Client: The target is a DUF4468 domain-containing protein from Gammaproteobacteria. Its sequence is: MNISVKKTIGCIAVITMLSGCQTVSVYEPVEVTKIVNIPNHTQSNIYNKTRQWFSQYFVSGKSVVDYEDKETGTIIGNAIASNGTDPSGLIKYDFEYNIRIDTKDNKFRAMTTIVKHTNTDYTRTYDAVAITKERQADAEKKVSDIVNQIKSYVIDNETNANTDW

The starting design, a 90-residue minibinder, is: SEKEKLLKEIIKITKELKKEDPDFPKKLLELIKANYKAKEAEKNGEPSIPDFKYHEMIYAIAQEMNKKQLKKFKKLMLKLQKFFELIEND

Backbone model:
């Protein structure tokens, strides 16, 4: 009797979960702004170090620096990154993001947007009309981590240690 | 024939997964229906809520599986895709 009740509840939960797709909202991109303070650094130093970061780490086949202007201290890039897969690996989840860095003395501003999410089923790629909160949170964390990587690179003075060769 | 071999393999793997989950054949049937609806929507040029449902059903089914079941499920779905491609070309 107890096992039969647990199976019935389990079946109802599965049916309810599959039927719950109707609560899913359409994805709408939101731009996020973060100010990163870097004391005792000139705008030129922050810009040059940021541009070096893009050259060294923003290099996957789907990464593009779309705009750079040393005079104004602006760099804009676009890339595609992974959200992982479903548990079986049949569906690959990706997201496209835009990142804009504006530099000033002692700081930079990062403006980031997750432009869209995509699913790849075998060889076909589709725009994901709706996504889970967990998938969006994972994408947001990954983009935030990228901003932190740029900060760490700018702060790291050892990248210029080999200038006396 | 290649179709007959694929169908036999699909049935075999489905029976193996049924031993672990008696409801699996029903879940598989609903997946096949959802994939068909998604293909119809794409053919008609409509934005595809059925694609979302199909992918979420795959995720939900796979989430309940252990590593051995996941390997069989992936193999089954790949064979199903090939089987339906052969039928569509007839």
């Amino acid at each position: 009797m107890n096992i039969s009740v647990k199976k019935t509840i389990g079946c109802i939960a599965v049916i309810t979960m599959l039927s719950g797709c109707q609560t899913v909202s359409v994805y709408e991109p939101v731009e996020v702004t973060k100010i990163v303070n870097i004391p005792n650094h000139t705008q030129s130093n922050i810009y040059n170090k940021t541009r070096q970061w893009f050259s060294q780490y923003f290099v996957s086949g789907k990464s593009v620096v779309d705009y750079e202007d040393k005079e104004t201290g602006t760099i804009i890039g676009n890339a595609i990154a992974s959200n992982g897969t479903d548990p079986s690996g049949l569906i690959k989840y990706d997201f496209e993001y835009n990142i804009r860095i504006d530099t000033k003395d002692n700081k930079f501003r990062a403006m980031t947007t997750i432009v869209k999410h995509t699913n790849t089923d075998y060889t076909r790629t589709y725009d994901a009309v709706a996504i889970t909160k967990e998938r969006q949170a994972d994408a947001e964390k990954k983009v935030s981590d990228i901003v932190n990587q740029i900060k760490s690179y700018v702060i790291d003075n050892e990248t210029n240690a080999n200038t006396d060769w | 024939s290649e179709k007959e071999k694929l169908l036999k393999e699909i049935i075999k793997i489905t029976k193996e997964l049924k031993k672990e989950d008696p409801d699996f054949p029903k879940k598989l049937l609903e997946l096949i229906k959802a994939n068909y609806k998604a293909k119809e929507a794409e053919k008609n040029g409509e934005p595809s809520i059925p694609d979302f449902k199909y992918h979420e059903m795959i995720y939900a089914i796979a989430q309940e599986m252990n590593k051995k079941q996941l390997k069989k499920f992936k193999k089954l779905m790949l064979k199903l895709q090939k089987f339906f491609e052969l039928i569509e070309n007839d």

What is the site like?

Consultant: It combines a target loop carrying Pro87, Ser88, Leu90 and Ile91 with a neighbouring stretch carrying Asn119, Asp121, Tyr122 and Tyr126. The binder meets them mainly through its third and fourth helices. All structures and effects on binding here are computed, so treat them as plausible estimates rather than measurements.

Client: What does tryptophan in place of Gln63 do, in the binder's third helix?

Consultant: It is predicted to be harmful relative to the start, which is the running best. Gln63 only grazes target Pro87, and the mutant has no reliable pose. A bulky ring may fit poorly beside that loop.

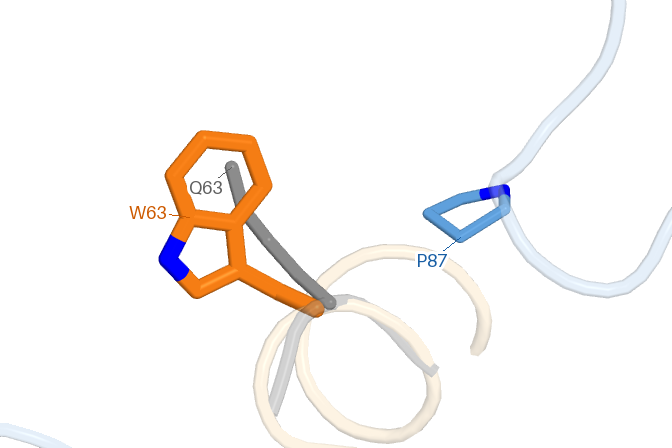
Tryptophan (orange) in place of Gln63 (gray), laid onto the earlier pose, with target Pro87 (blue). Here and below, any dashes link polar atoms that lie close in one sampled model; a bond that most other predictions lack is treated as absent in the text.

Client: And leucine in place of Lys74, in the fourth helix?

Consultant: That is a large predicted loss. Lys74 rests against target Leu90, while leucine's placement is uncertain. Leucine might seem a natural partner there, but lysine's long, flexible chain or positive tip may matter.

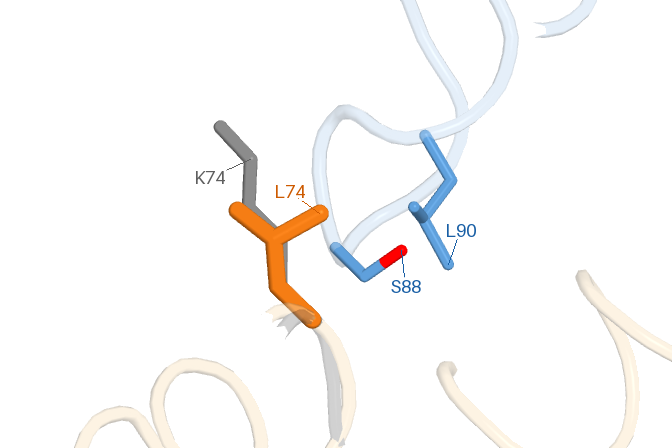
Leucine in place of Lys74, overlaid on the earlier pose, with target Ser88 and Leu90.

Client: How about arginine in place of Glu30, in the second helix?

Consultant: This charge reversal is predicted to be damaging. Glu30 has no lasting contact with the target, and the mutant cannot be placed confidently, so contacts don't explain the result.

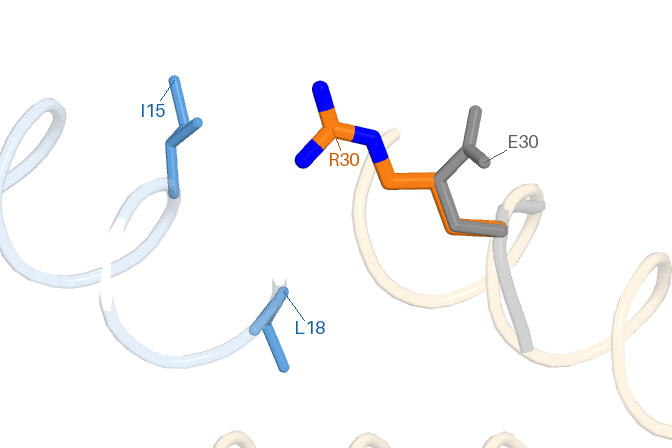
Arginine in place of Glu30, set on the earlier pose, with target Ile15 and Leu18.

Client: Glutamine in place of Glu42, in the same helix?

Consultant: A predicted loss. Glu42 forms a salt bridge with target Arg124. The mutant's pose is unresolved, but glutamine is similar in size and neutral, so the missing charge pairing is a likely cause.

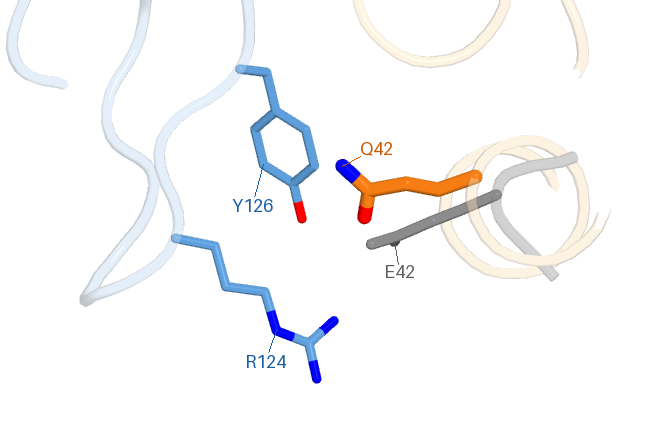
Glutamine in place of Glu42, laid onto the earlier pose, with target Arg124 and Tyr126.

Client: What about valine in place of Ile58, in the third helix?

Consultant: The change is predicted to be harmful. Ile58 makes a hydrophobic contact with target Ile91. Valine is a carbon shorter and may not reach as well, though there is no dependable pose to confirm that.

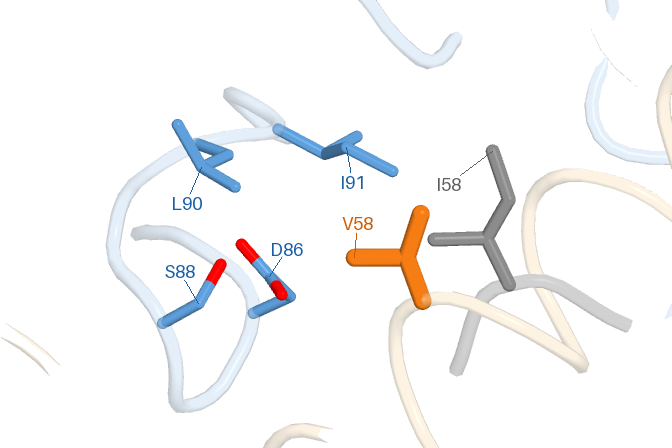
Valine in place of Ile58, with target Asp86, Ser88, Leu90 and Ile91.

Client: Tyrosine in place of Leu70, in the fourth helix?

Consultant: It is predicted to be severely damaging. Leu70 nestles against target Pro87 and Ser88. Where tyrosine would sit is unclear, but its larger, rigid ring could crowd the loop.

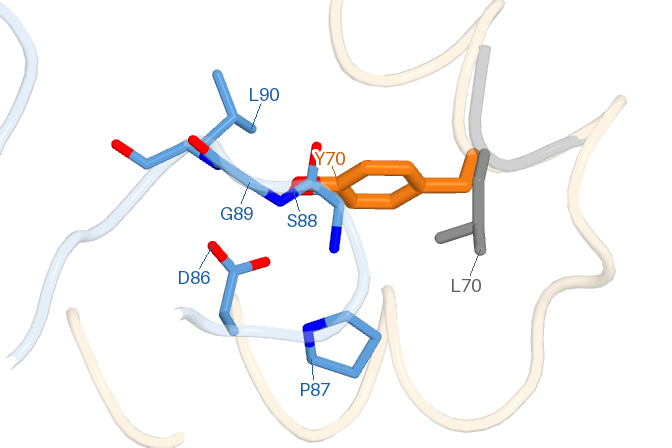
Tyrosine in place of Leu70, overlaid on the earlier pose, with the target loop from Asp86 to Leu90.

Client: How does glutamate in place of Lys74 fare?

Consultant: It brings a large predicted loss, with no trustworthy pose. Glutamate is shorter than lysine and oppositely charged, and may pack poorly against target Leu90. Alongside leucine, it suggests that neither being greasy nor simply being charged is enough.

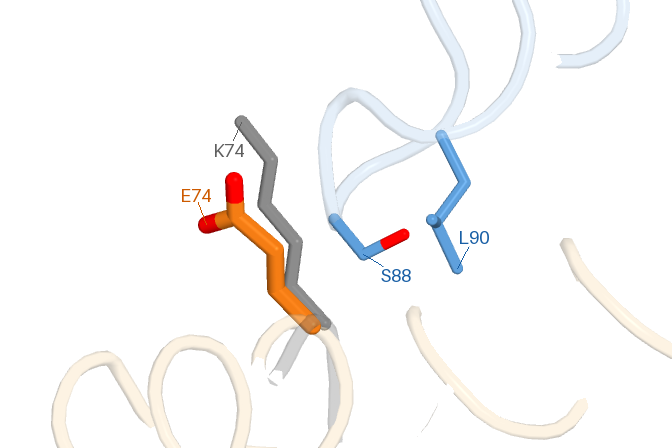
Glutamate in place of Lys74, set on the earlier pose, with target Ser88 and Leu90.

Client: Isoleucine in place of His55, in the third helix?

Consultant: That is predicted to be very harmful. His55 sits among target Ile91, Asn119, Asp121 and Tyr126, and hydrogen-bonds to Asn119 and Asp121. The mutant's arrangement is uncertain, but isoleucine's side chain cannot form such bonds. This partly polar spot probably needs a side chain that both fills it and satisfies its polar groups.

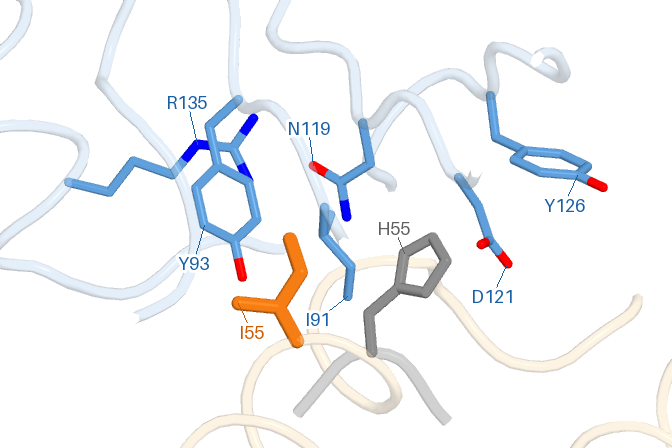
Isoleucine in place of His55, laid onto the earlier pose, with target Ile91, Asn119, Asp121 and Tyr126 among the residues drawn.

Client: And tyrosine in place of Phe52, on that helix too?

Consultant: The predicted loss is large. Phe52 lies against target Val24 and Ala130, both nonpolar. Tyrosine adds only a hydroxyl, but burying one without room or a bonding partner is costly. Without a convincing pose, that remains an inference.

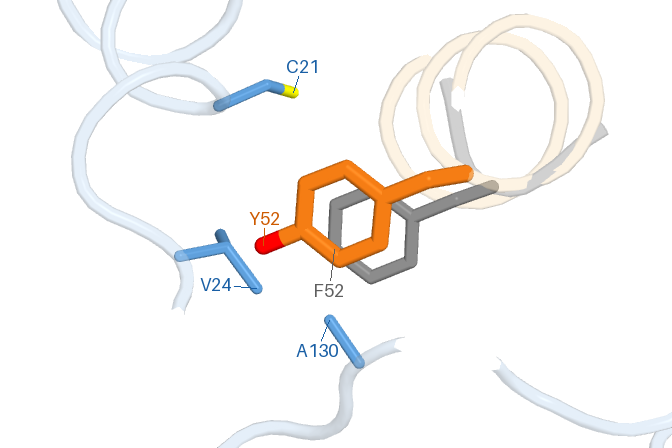
Tyrosine in place of Phe52, overlaid on the earlier pose, with target Cys21, Val24 and Ala130.

Client: What of the reverse swap nearby, phenylalanine in place of Tyr54?

Consultant: It is predicted to be damaging. Tyr54 only brushes target Asp121 and Tyr122, and the mutant has no settled pose. The hydroxyl may be useful near those polar groups, although such faint contacts are thin evidence.

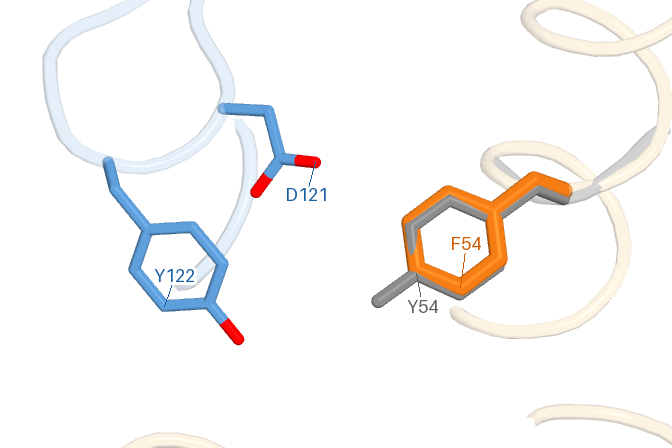
Phenylalanine in place of Tyr54, set on the earlier pose, with target Asp121 and Tyr122.

Client: Valine in place of Lys74?

Consultant: Valine is predicted to be highly damaging, and its contacts can't be assigned. Like leucine and glutamate, it lacks lysine's reach and positive charge. Either feature could matter beside target Leu90, and these mutants don't separate them.

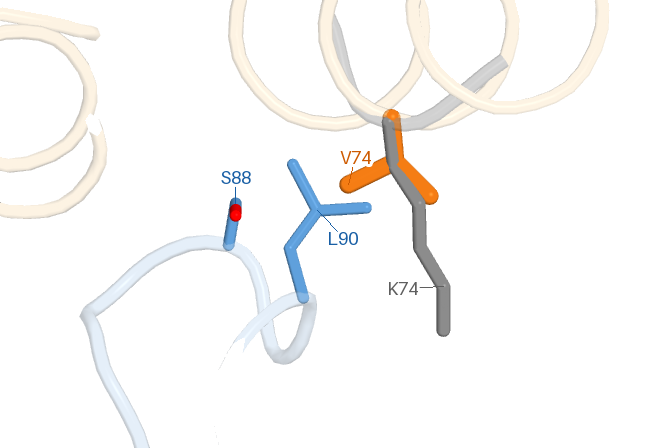
Valine in place of Lys74, laid onto the earlier pose, with target Ser88 and Leu90.

Client: How about leucine in place of Asp23, in the second helix?

Consultant: It is a predicted loss, so the start remains the running best. Asp23 has no consistent target partner and the mutant's pose is doubtful, leaving no explanation from contacts.

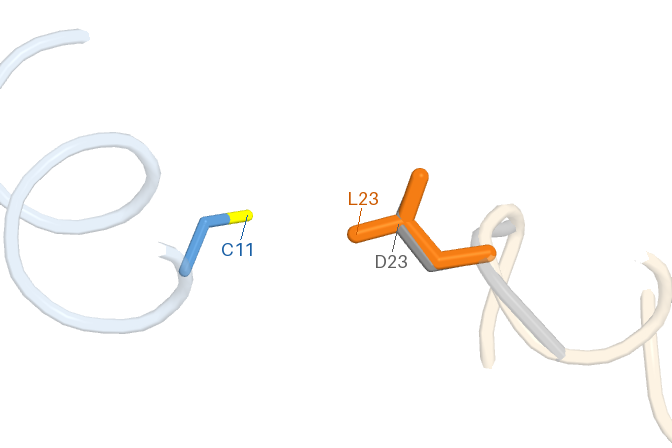
Leucine in place of Asp23, overlaid on the earlier pose, with target Cys11.

Client: Methionine in place of Tyr59, in the third helix?

Consultant: This mutant is predicted to be harmful. Tyr59 leans on target Asp86, Pro87 and Tyr93. Methionine can't be located reliably, but a slender, flexible chain probably covers that surface less well than a broad ring.

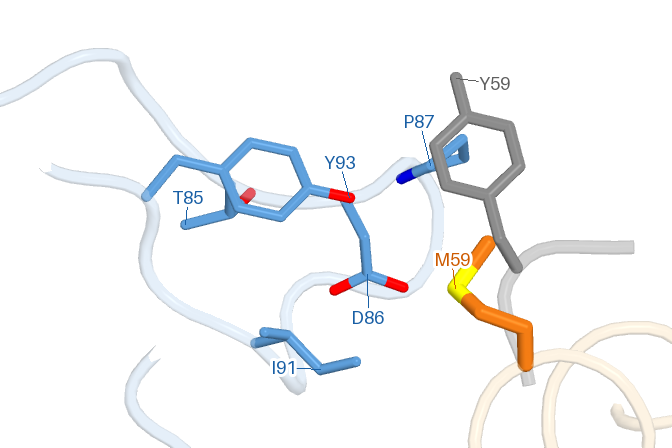
Methionine in place of Tyr59, with target Thr85, Asp86, Pro87, Ile91 and Tyr93.

Client: And lysine in place of Gln63?

Consultant: That is predicted to be helpful, and the mutant becomes the running best. Lysine only skims target Pro87, as glutamine does, but the binder's pose shifts. The local contact doesn't account for the gain. Given the tryptophan result, this edge may suit a flexible, charged chain better than a bulky ring.

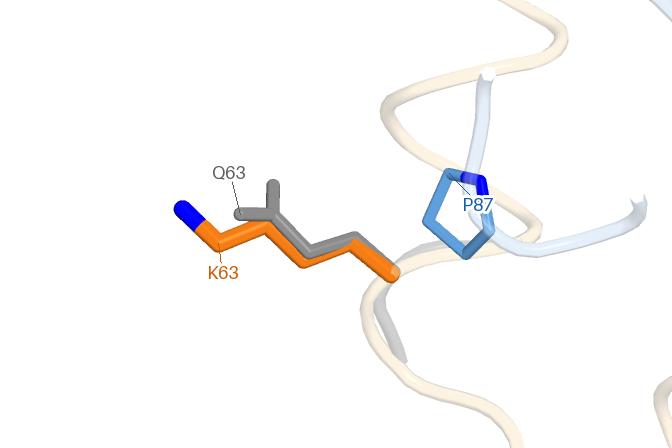
Lysine in place of Gln63, with the old binder laid onto the new pose and target Pro87 shown.

Client: Keeping Lys63, what about arginine in place of Asp51, in the third helix?

Consultant: A large predicted gain makes this the running best. In the shifted pose, Asp51 hardly reaches target Tyr126, whereas arginine lies against it. Its long chain and flat, positive end plausibly suit an aromatic ring. Reversing the charge may also help near the target's negative Asp121.

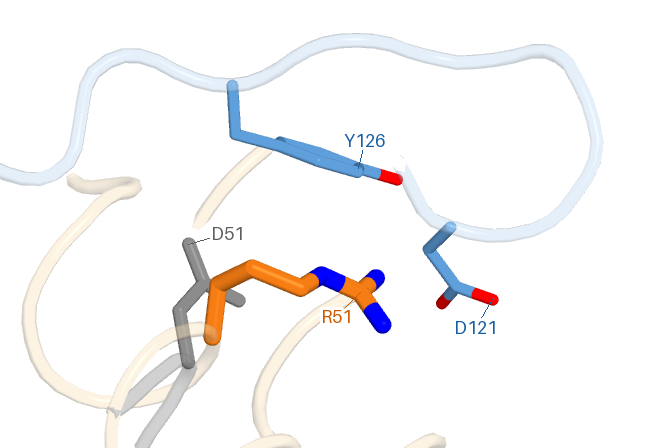
Arginine in place of Asp51, with target Asp121 and Tyr126.

Client: Keeping Lys63 and Arg51, what about isoleucine in place of Lys53, in the same helix?

Consultant: It is predicted to be advantageous, and is carried forward. Lys53 has no stable target contact, while isoleucine meets Cys11 and Ile15 on a target helix, a nonpolar patch that likely suits it. Elsewhere, binder Tyr54 gains a hydrogen bond to target Tyr122, and binder Glu56 a salt bridge with target Arg135, so part of the benefit may be indirect.

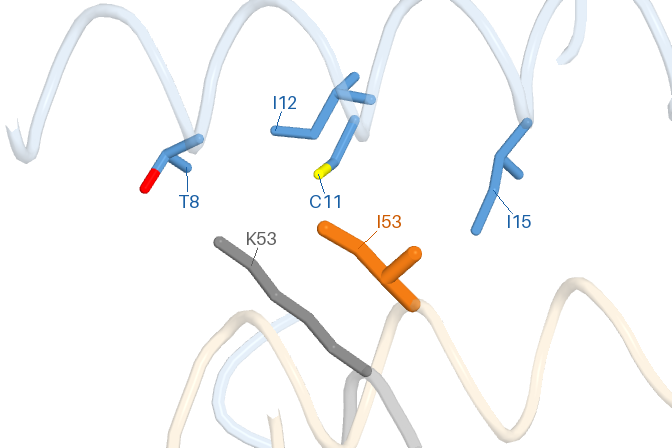
Isoleucine in place of Lys53, with target Thr8, Cys11, Ile12 and Ile15.

Client: Which design is best overall?

Consultant: The one combining Arg51, Ile53 and Lys63: SEKEKLLKEIIKITKELKKEDPDFPKKLLELIKANYKAKEAEKNGEPSIPRFIYHEMIYAIAKEMNKKQLKKFKKLMLKLQKFFELIEND

It is a large predicted gain over the start, and its interface is modelled with confidence. In this complex, binder Arg51 also forms a salt bridge with target Asp121.

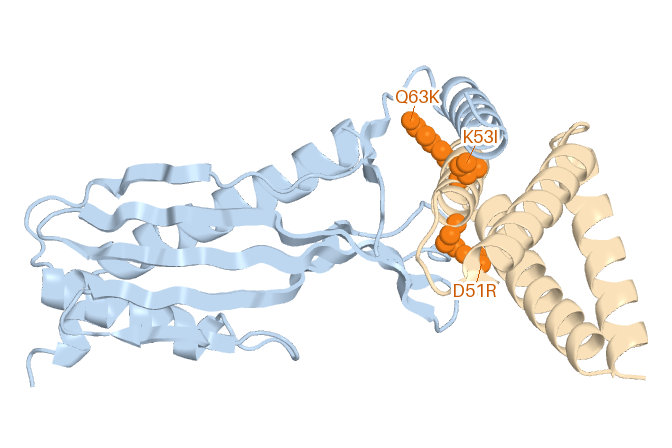
The whole final complex, target pale blue and binder pale orange, with side chains that differ from the start as orange spheres.

Client: So what does this target want from a binder?

Consultant: On the binder's third helix, the predictions favor a hydrogen-bonding His55 facing target Asn119 and Asp121, and a long, positive Arg51 beside target Tyr126 and Asp121. They favor nonpolar side chains at Phe52, Ile53 and Ile58, meeting the target around Val24, Ile15 and Ile91 respectively. Tyr54 with its hydroxyl, Tyr59 with its broad ring and a flexible Lys63 complete that helix's preferences.

Against the target loop, they favor the binder's aliphatic Leu70 and long, positive Lys74. Binder Phe73, Met77 and Leu78 also surround target Leu90, though no mutant tests them.

The largest predicted losses argue against replacing His55 with a nonpolar chain, adding a hydroxyl to Phe52, putting a ring at Leu70, or trading Lys74 for a shorter nonpolar or acidic residue. The predictions also discourage trimming Ile58, neutralizing Glu42, or assuming that binder residues without steady contacts, such as Asp23 and Glu30, are free to change.